Side-chain replacements in a nanobody designed against MarR

The target is the multiple antibiotic resistance protein MarR from a Burkholderiaceae bacterium.

Target sequence: MTRHYDAYVAPTGLKNTQYSLLSHVVLLGPIKPSALAARMRLDASTLTRNLQPLVAQGWLTQGPGDDARSRLIEATEAGRAKRTEGQRAWKQAQLALNARLGSDRVAALHALIDDCMAQLDAADDDQGEVR

Starting nanobody, numbered sequentially rather than by an antibody scheme: DVQLVESGGGVVQPGGSLRLSCVASGYDLDDLSMGWYRQAPGKEREKVAHIDEVDLTTYADSAKGRFTISRDESKNTVYLQMNSLRPEDTAAYYCRALIYVLRRTYWGQGTLVTVSS

This is the structural model for those sequences.
């Protein structure tokens, strides 16, 4: 599984962890570092290290200042484009996996994962995020 | 965040058909794995059908051969075509969106389907 997806994603220049972090910021940002760390289940030092290469590449920004509220993490236009490139690579890997393993086996695996996630979320903390 | 609005429920006789729609907003279907669940009174919510980001579909045994899930990316909408309906299909039907990379699930408010003679 992992080697299969890595082969399709490698031409984008993104590691899976970088794709995940970039995707979180594209979909959830602008976002505080503490909120991002909590959502990704990362400690603060790990998040800080993981952000550095993406900021250096110009894919994410983090606001200046000494106030946590002013340091929101946000995807740049280049970051959004890179995430789209990574997303296309992930979809191609998924299509190839479906063809290789047969859609019935892949569907059964995904259905189990989706059911577990649905049951875990059914009574959950998302109810407190009304906007 | 994702908002999901279901429609198309109603009262139908056994053997009839209904088409449920779920319009998603906030994210494109490219980011969403979508499904239909149902809950009859006094029963647990159960999966009916699912379609992922690359159109891989799955169905509960009770739905196979009678129900078809599909999506239309241009309308950001997922459909459940329900044919040959039976009284045991009577339930509230819920649209569910999963953003896999975020491990986040969102639910619609539901649409009621009643199959009775």
């Amino acid at each position: 599984m992992t080697r299969h997806y890595d082969a399709y994603v490698a031409p984008t220049g993104l590691k899976n962890t970088q794709y995940s972090l970039l995707s979180h910021v594209v979909l959830l940002g602008p976002i505080k570092p503490s909120a991002l760390a909590a959502r990704m289940r990362l400690d603060a030092s790990t998040l800080t290290r993981n952000l550095q290469p993406l900021v250096a590449q110009g894919w994410l920004t983090q606001g200046p200042g000494d106030d946590a509220r002013s340091r929101l993490i946000e995807a740049t236009e280049a970051g959004r484009a890179k995430r789209t490139e990574g997303q296309r690579a992930w979809k191609q890997a998924q299509l190839a996996l479906n063809a290789r393993l047969g859609s019935d086996r892949v569907a059964a695996l995904h259905a189990l994962i989706d059911d577990c996630m649905a049951q875990l979320d059914a009574a959950d903390d998302d109810q407190g995020e009304v906007r | 965040d994702v908002q999901l609005v279901e429609s198309g429920g109603g009262v139908v006789q056994p053997g009839g058909s209904l088409r449920l729609s779920c319009v998603a907003s906030g994210y494109d279907l490219d980011d969403l794995s979508m499904g239909w669940y149902r809950q009859a009174p006094g029963k647990e919510r159960e999966k009916v059908a699912h379609i992922d980001e690359v159109d891989l579909t799955t169905y509960a045994d009770s739905a196979k051969g009678r129900f078809t899930i599909s999506r239309d990316e241009s309308k950001n909408t997922v459909y459940l075509q329900m044919n040959s309906l039976r009284p045991e299909d009577t339930a509230a039907y819920y649209c569910r969106a999963l953003i896999y990379v975020l491990r986040r699930t969102y639910w619609g408010q539901g649409t009621l389907v009643t199959v009775s003679s």

Nothing here is measured: structures and outcomes alike are computed predictions.

Is I99->V, at a CDR3 residue that grazes target L27, a predicted gain, loss or neutral change against the starting baseline? Neutral, so the baseline stays. Valine grazes L27 too, with small contact changes elsewhere, suggesting that a shorter hydrophobic side chain suffices.

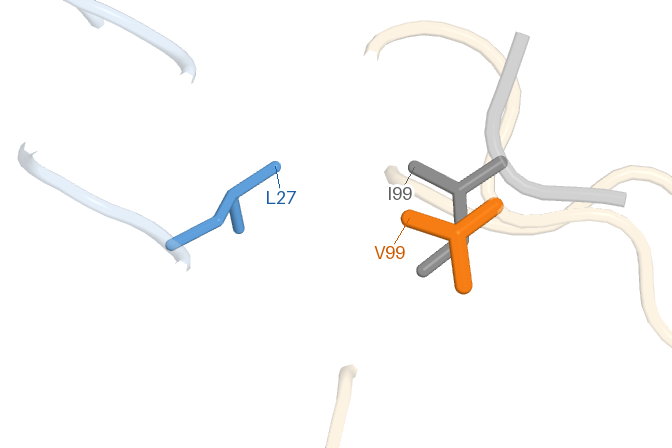
I99->V beside target L27, with the old side chain gray, the new one orange and the target blue. The close-ups each come from a single predicted structure, whose polar contacts are dashed; the description keeps to bonds found in a majority of the models.

Binder T58 in CDR2 rests against target A107, so would T58->S loosen the grip? No, the predicted grip stays about the same. Serine only brushes A107, so threonine's methyl group probably adds little in this pose.

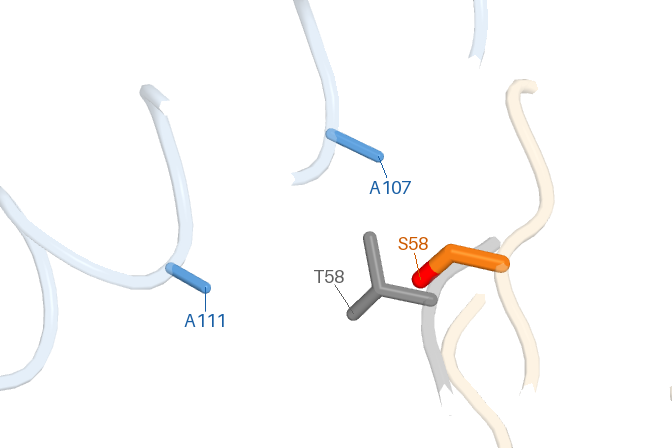
T58->S with target A107 and A111.

Binder D31 in CDR1 forms a salt bridge with target R83 and a hydrogen bond with Q87; does D31->F outperform the baseline? No, it is predicted to do far worse. The variant cannot be placed reliably on the target, plausibly because a bulky, uncharged ring can make neither bond.

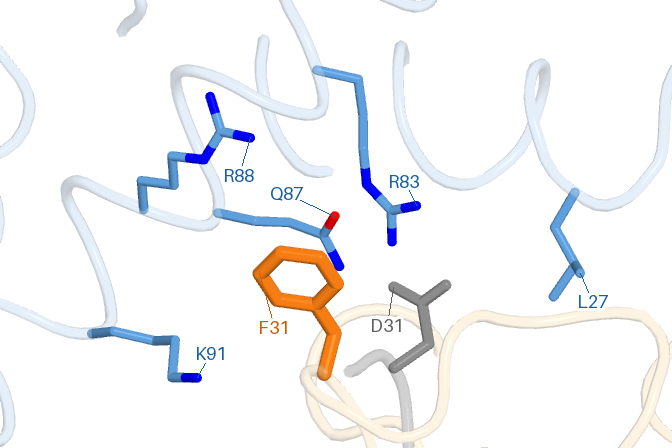
D31->F among target L27, R83, Q87, R88 and K91.

Should I prioritize D31->S, which offers those same target partners, R83 and Q87, a small polar residue? No, predicted binding falls. The pose is again uncertain. Serine costs less than phenylalanine, but its hydroxyl apparently cannot stand in for the carboxylate.

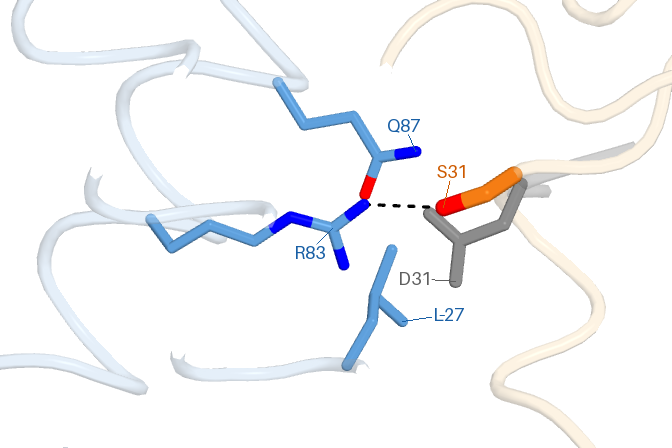
D31->S with target L27, R83 and Q87.

Binder Y27 in CDR1 lies against target L27 and hydrogen-bonds to its backbone; does binding drop with Y27->F? No, it holds steady in the prediction. Phenylalanine keeps the packing without the hydrogen bond, so the hydroxyl seems dispensable.

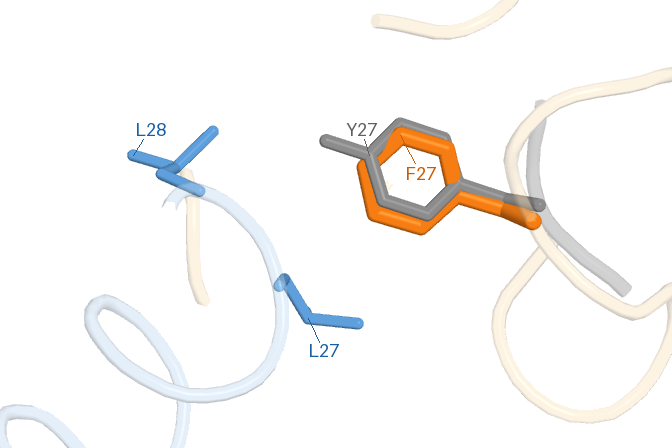
Y27->F beside target L27 and L28.

Is T105->V, at a CDR3 residue just within reach of target D121, a help, a hindrance or neither? Neither, according to the prediction. Valine makes fuller contact with D121, but a nonpolar group probably gains little from a charged neighbor.

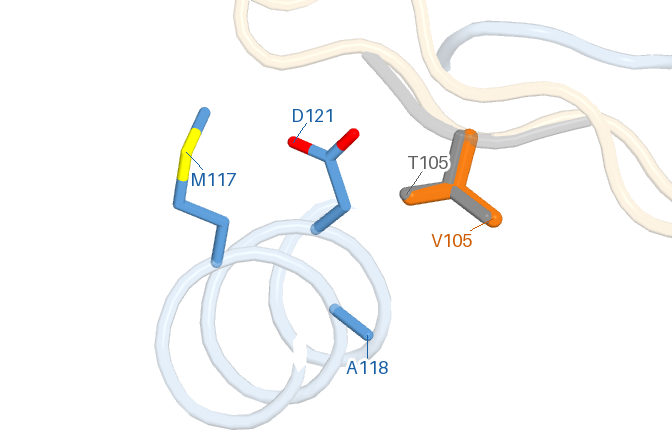
T105->V with target M117, A118 and D121.

How would you label I99->N, which replaces the isoleucine grazing target L27 with an amide? A predicted loss. No dependable pose emerges. Since valine is tolerated and the target contact is slight, a hydrophobic residue here may serve mainly to support the shape of CDR3.

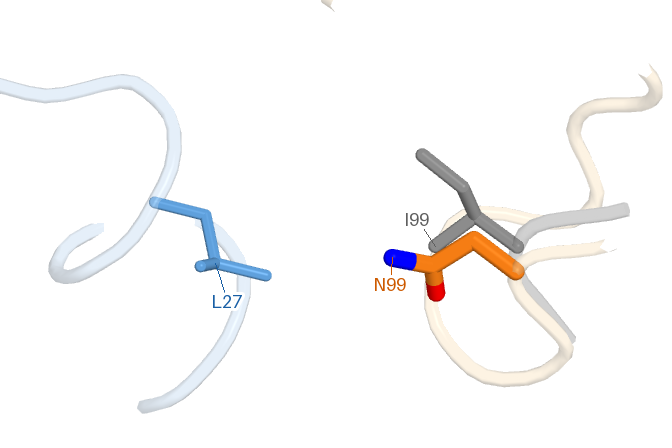
I99->N beside target L27.

Binder L98 in CDR3 sits against target M117; would the L98->F variant lose grip? No, its modelled grip is about the same. Phenylalanine finds no lasting target contact, and binder D30 loses its backbone hydrogen bond to target K91. Neither that bond nor the M117 contact appears essential.

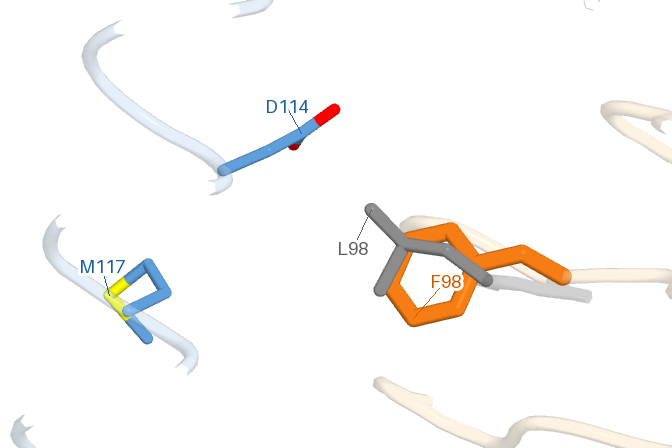
L98->F with target D114 and M117.

Binder L56 in CDR2 nestles against target S103, V106 and A107; is it correct that L56->G outperforms the baseline? Yes, it is predicted to, and it becomes the new baseline. Glycine only skims target N98 and S103, and the pose shifts. Binder D52 gains hydrogen bonds to target Q94 and N98, binder E53 meets target W90, and binder T58 leaves target A107. Removing the side chain, or freeing the backbone, may let CDR2 settle more favorably.

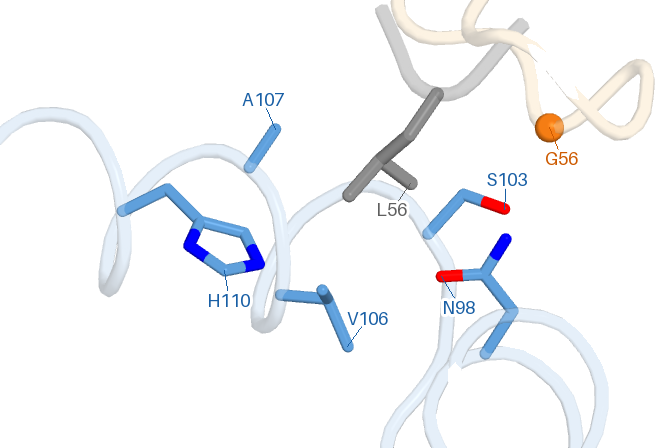
L56->G with target N98, S103, V106, A107 and H110.

With binder E53 now resting on target W90, does E53->N deserve priority? Yes, predicted binding rises, and the replacement joins G56 in the baseline. Binder N53 and Y100 both gain hydrogen bonds to target Q94, while binder D52 loses its own. Binder D30 trades backbone bonds to target Q87 and K91 for packing against K91, and binder L98 reaches target D114. The shorter, neutral amide probably favors this arrangement around Q94.

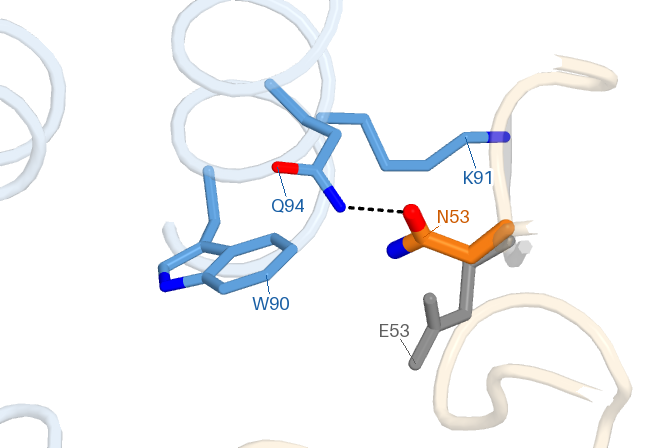
E53->N with target W90, K91 and Q94.

Judge L98->Y, now that the leucine lies against target D114: does binding drop? No, it is predicted to climb, and Y98 is carried forward. Tyrosine also lies against D114, while binder R103 loses a hydrogen bond to target H110, so the contacts do not explain the gain. Because phenylalanine was tried in the earlier pose, the hydroxyl cannot be singled out.

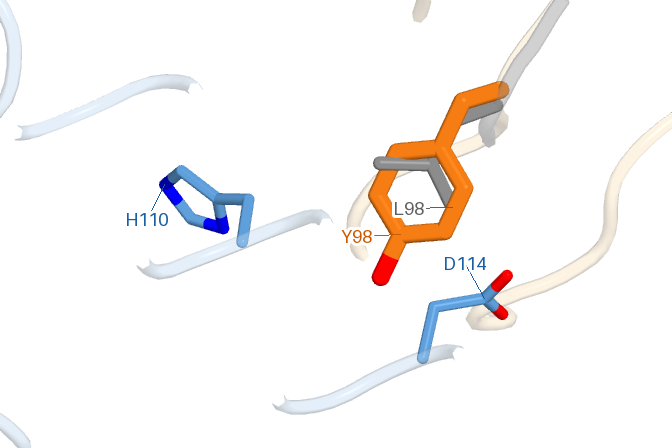
L98->Y with target H110 and D114.

What is your verdict on R104->E, which reverses a positive CDR3 charge lying near the positive target R39? Neither help nor hindrance is predicted, and the baseline stays. Glutamate forms a salt bridge with R39, and binder V101 adds contact with target H24 and L27. Water may screen the charges enough that neither repulsion nor attraction counts for much.

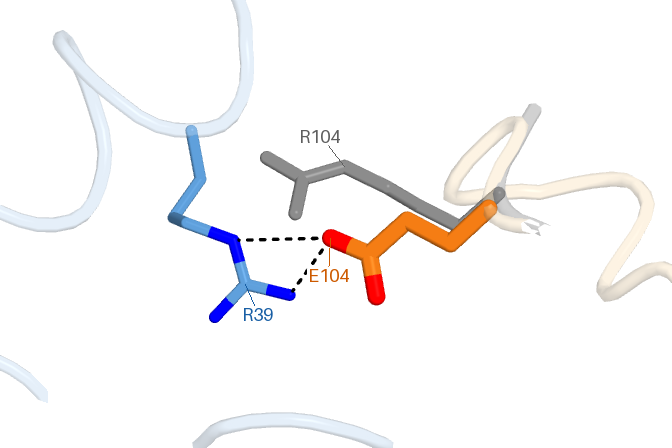
R104->E beside target R39.

Binder D28 in CDR1 has no lasting target contact; is D28->S a gain, a loss or neutral? Neutral, as modelled. Serine finds no steady partner either, which probably explains the tolerance. Elsewhere, binder V101 picks up target H24 and binder D30 loses its packing against target K91.

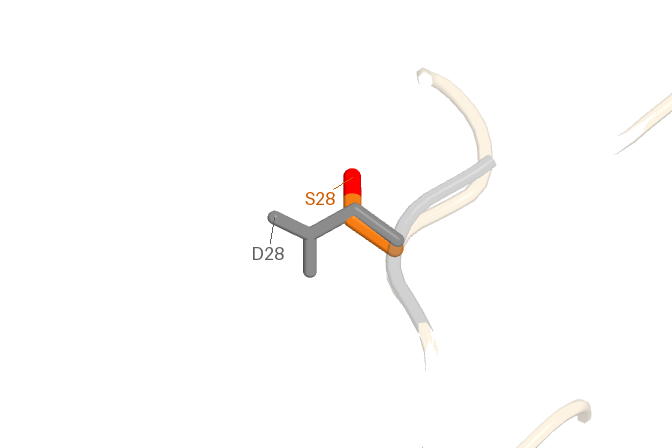
D28->S, with no target residue near enough to be drawn.

Binder V101 in CDR3 fits against target S20 and S23; would V101->N loosen the grip? Yes, the predicted grip loosens greatly. Asparagine lies against target Y19 and W90 instead. Binder L102 leaves target L28 and picks up S20 and S23, while binder N53 and Y100 lose their bonds to target Q94. A polar amide here seems to unsettle CDR3 and its neighbors.

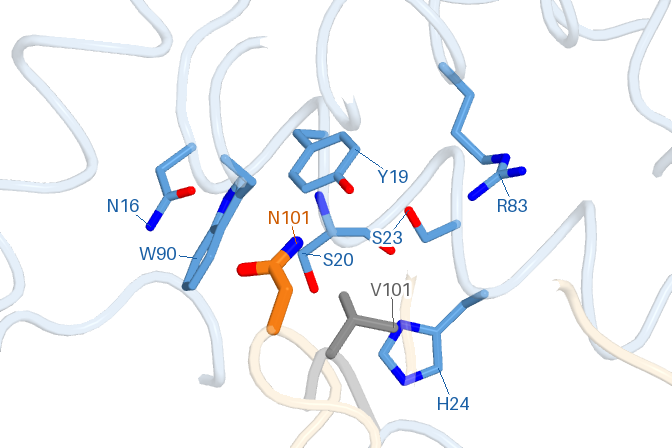
V101->N among target residues including Y19, S20, S23 and W90.

Would D31->L, replacing the aspartate bonded to target R83 and Q87, outperform the baseline? No, it is expected to underperform by a wide margin, and its pose is unresolved. Leucine roughly matches aspartate in shape, so this result, together with phenylalanine and serine, points to a need for the carboxylate.

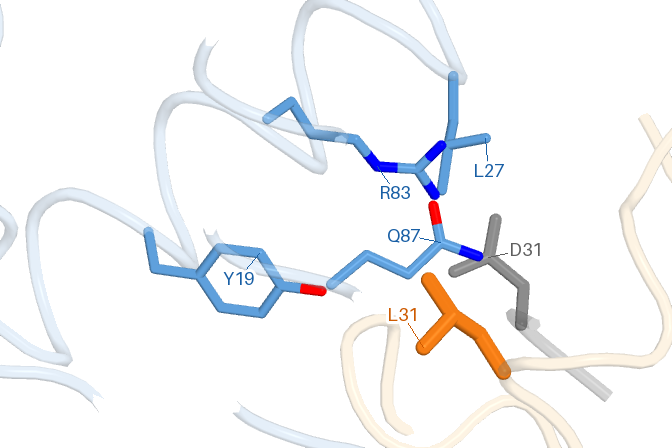
D31->L with target Y19, L27, R83 and Q87.

Binder T58 now touches and hydrogen-bonds to target D104; should I prioritize T58->K? No, predicted binding falls sharply. Lysine forms a salt bridge with D104, and binder Y27 and D55 gain hydrogen bonds to the target's L27 backbone and N98, respectively. However, binder D52 and N53 lose their bonds to target N98 and Q94. Accommodating the long side chain probably disturbs CDR2 more than the bridge repays.

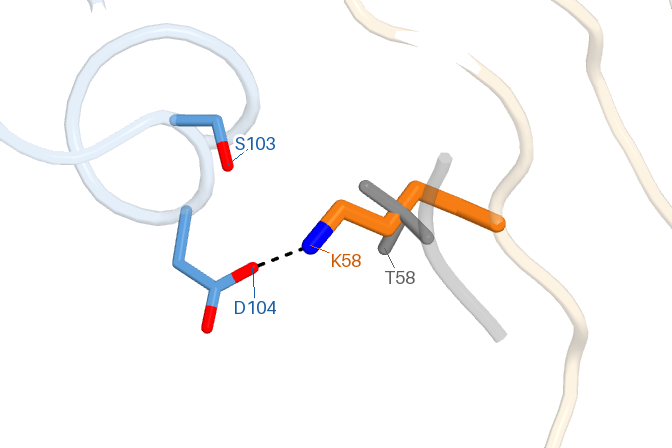
T58->K with target S103 and D104.

Binder V54 in CDR2 is tucked against target K91, Q94 and L95; does binding drop with V54->W? Yes, it drops steeply in the prediction. Tryptophan keeps K91 and Q94 but exchanges L95 for target H110, and the pose shifts. Despite some new packing elsewhere, binder D52 and N53 again lose their hydrogen bonds, suggesting that the ring is too large for valine's seat.

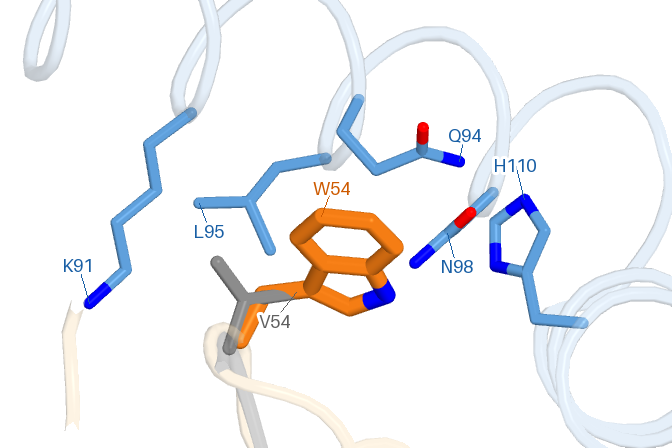
V54->W with target K91, Q94, L95, N98 and H110, the old binder laid onto the new pose.

Is N53->P, replacing the asparagine that hydrogen-bonds to target Q94, a help, a hindrance or neither? A predicted hindrance. Proline only brushes target W90 and K91, and binder Y100 also loses its bond to Q94. As with the original glutamate, both bonds are absent, which suggests that asparagine helps to organize them.

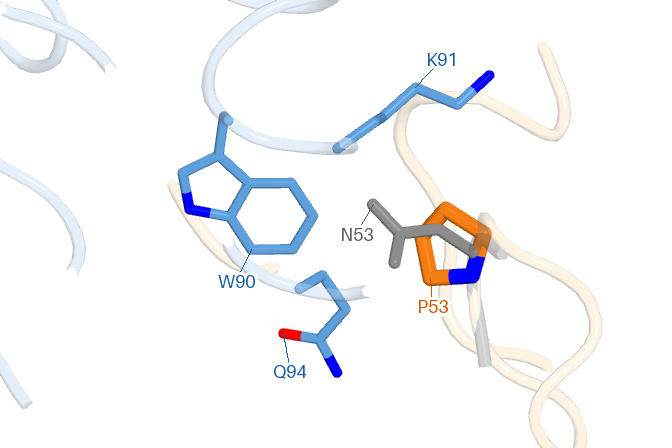
N53->P with target W90, K91 and Q94.

Which design comes out best overall? It is the one combining L56->G, E53->N and L98->Y, which is predicted to bind far better than the start and has a confidently modelled interface.

Final sequence: DVQLVESGGGVVQPGGSLRLSCVASGYDLDDLSMGWYRQAPGKEREKVAHIDNVDGTTYADSAKGRFTISRDESKNTVYLQMNSLRPEDTAAYYCRAYIYVLRRTYWGQGTLVTVSS

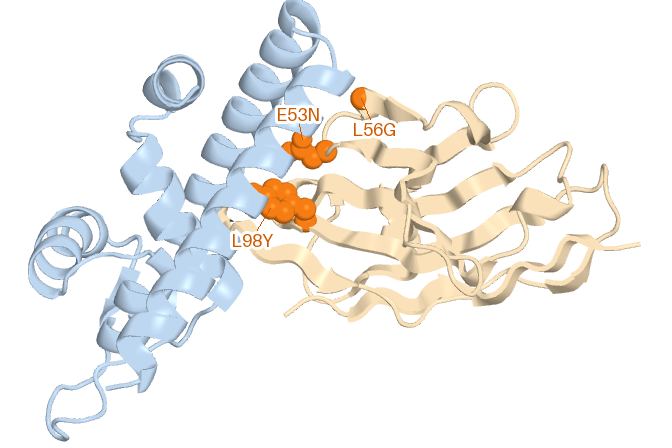
The final complex, with the target pale blue, the binder pale orange and the side chains that differ from the start as orange spheres.

What does this target want from a binder? The predictions favor aspartate at binder position 31, facing target R83 and Q87, with binder D30 pairing with target K91 nearby. In CDR2 they favor glycine at 56, a compact valine at 54 against target K91, Q94 and L95, and asparagine at 53. That asparagine shares target Q94 with binder Y100, while binder D52 and T58 bond to target N98 and D104. In CDR3 they favor tyrosine at 98 against target D114 and branched hydrophobic residues at 99 and 101, with binder L102 covering target H24, L27 and L28.

The predictions argue against removing the carboxylate at binder position 31, and against asparagine at 99 or 101, a large ring at 54, proline at 53 or lysine at 58. A new salt bridge is no guarantee of improvement: it brings no predicted gain at 104, and at 58 it comes with a large predicted loss as hydrogen bonds to target Q94 and N98 give way.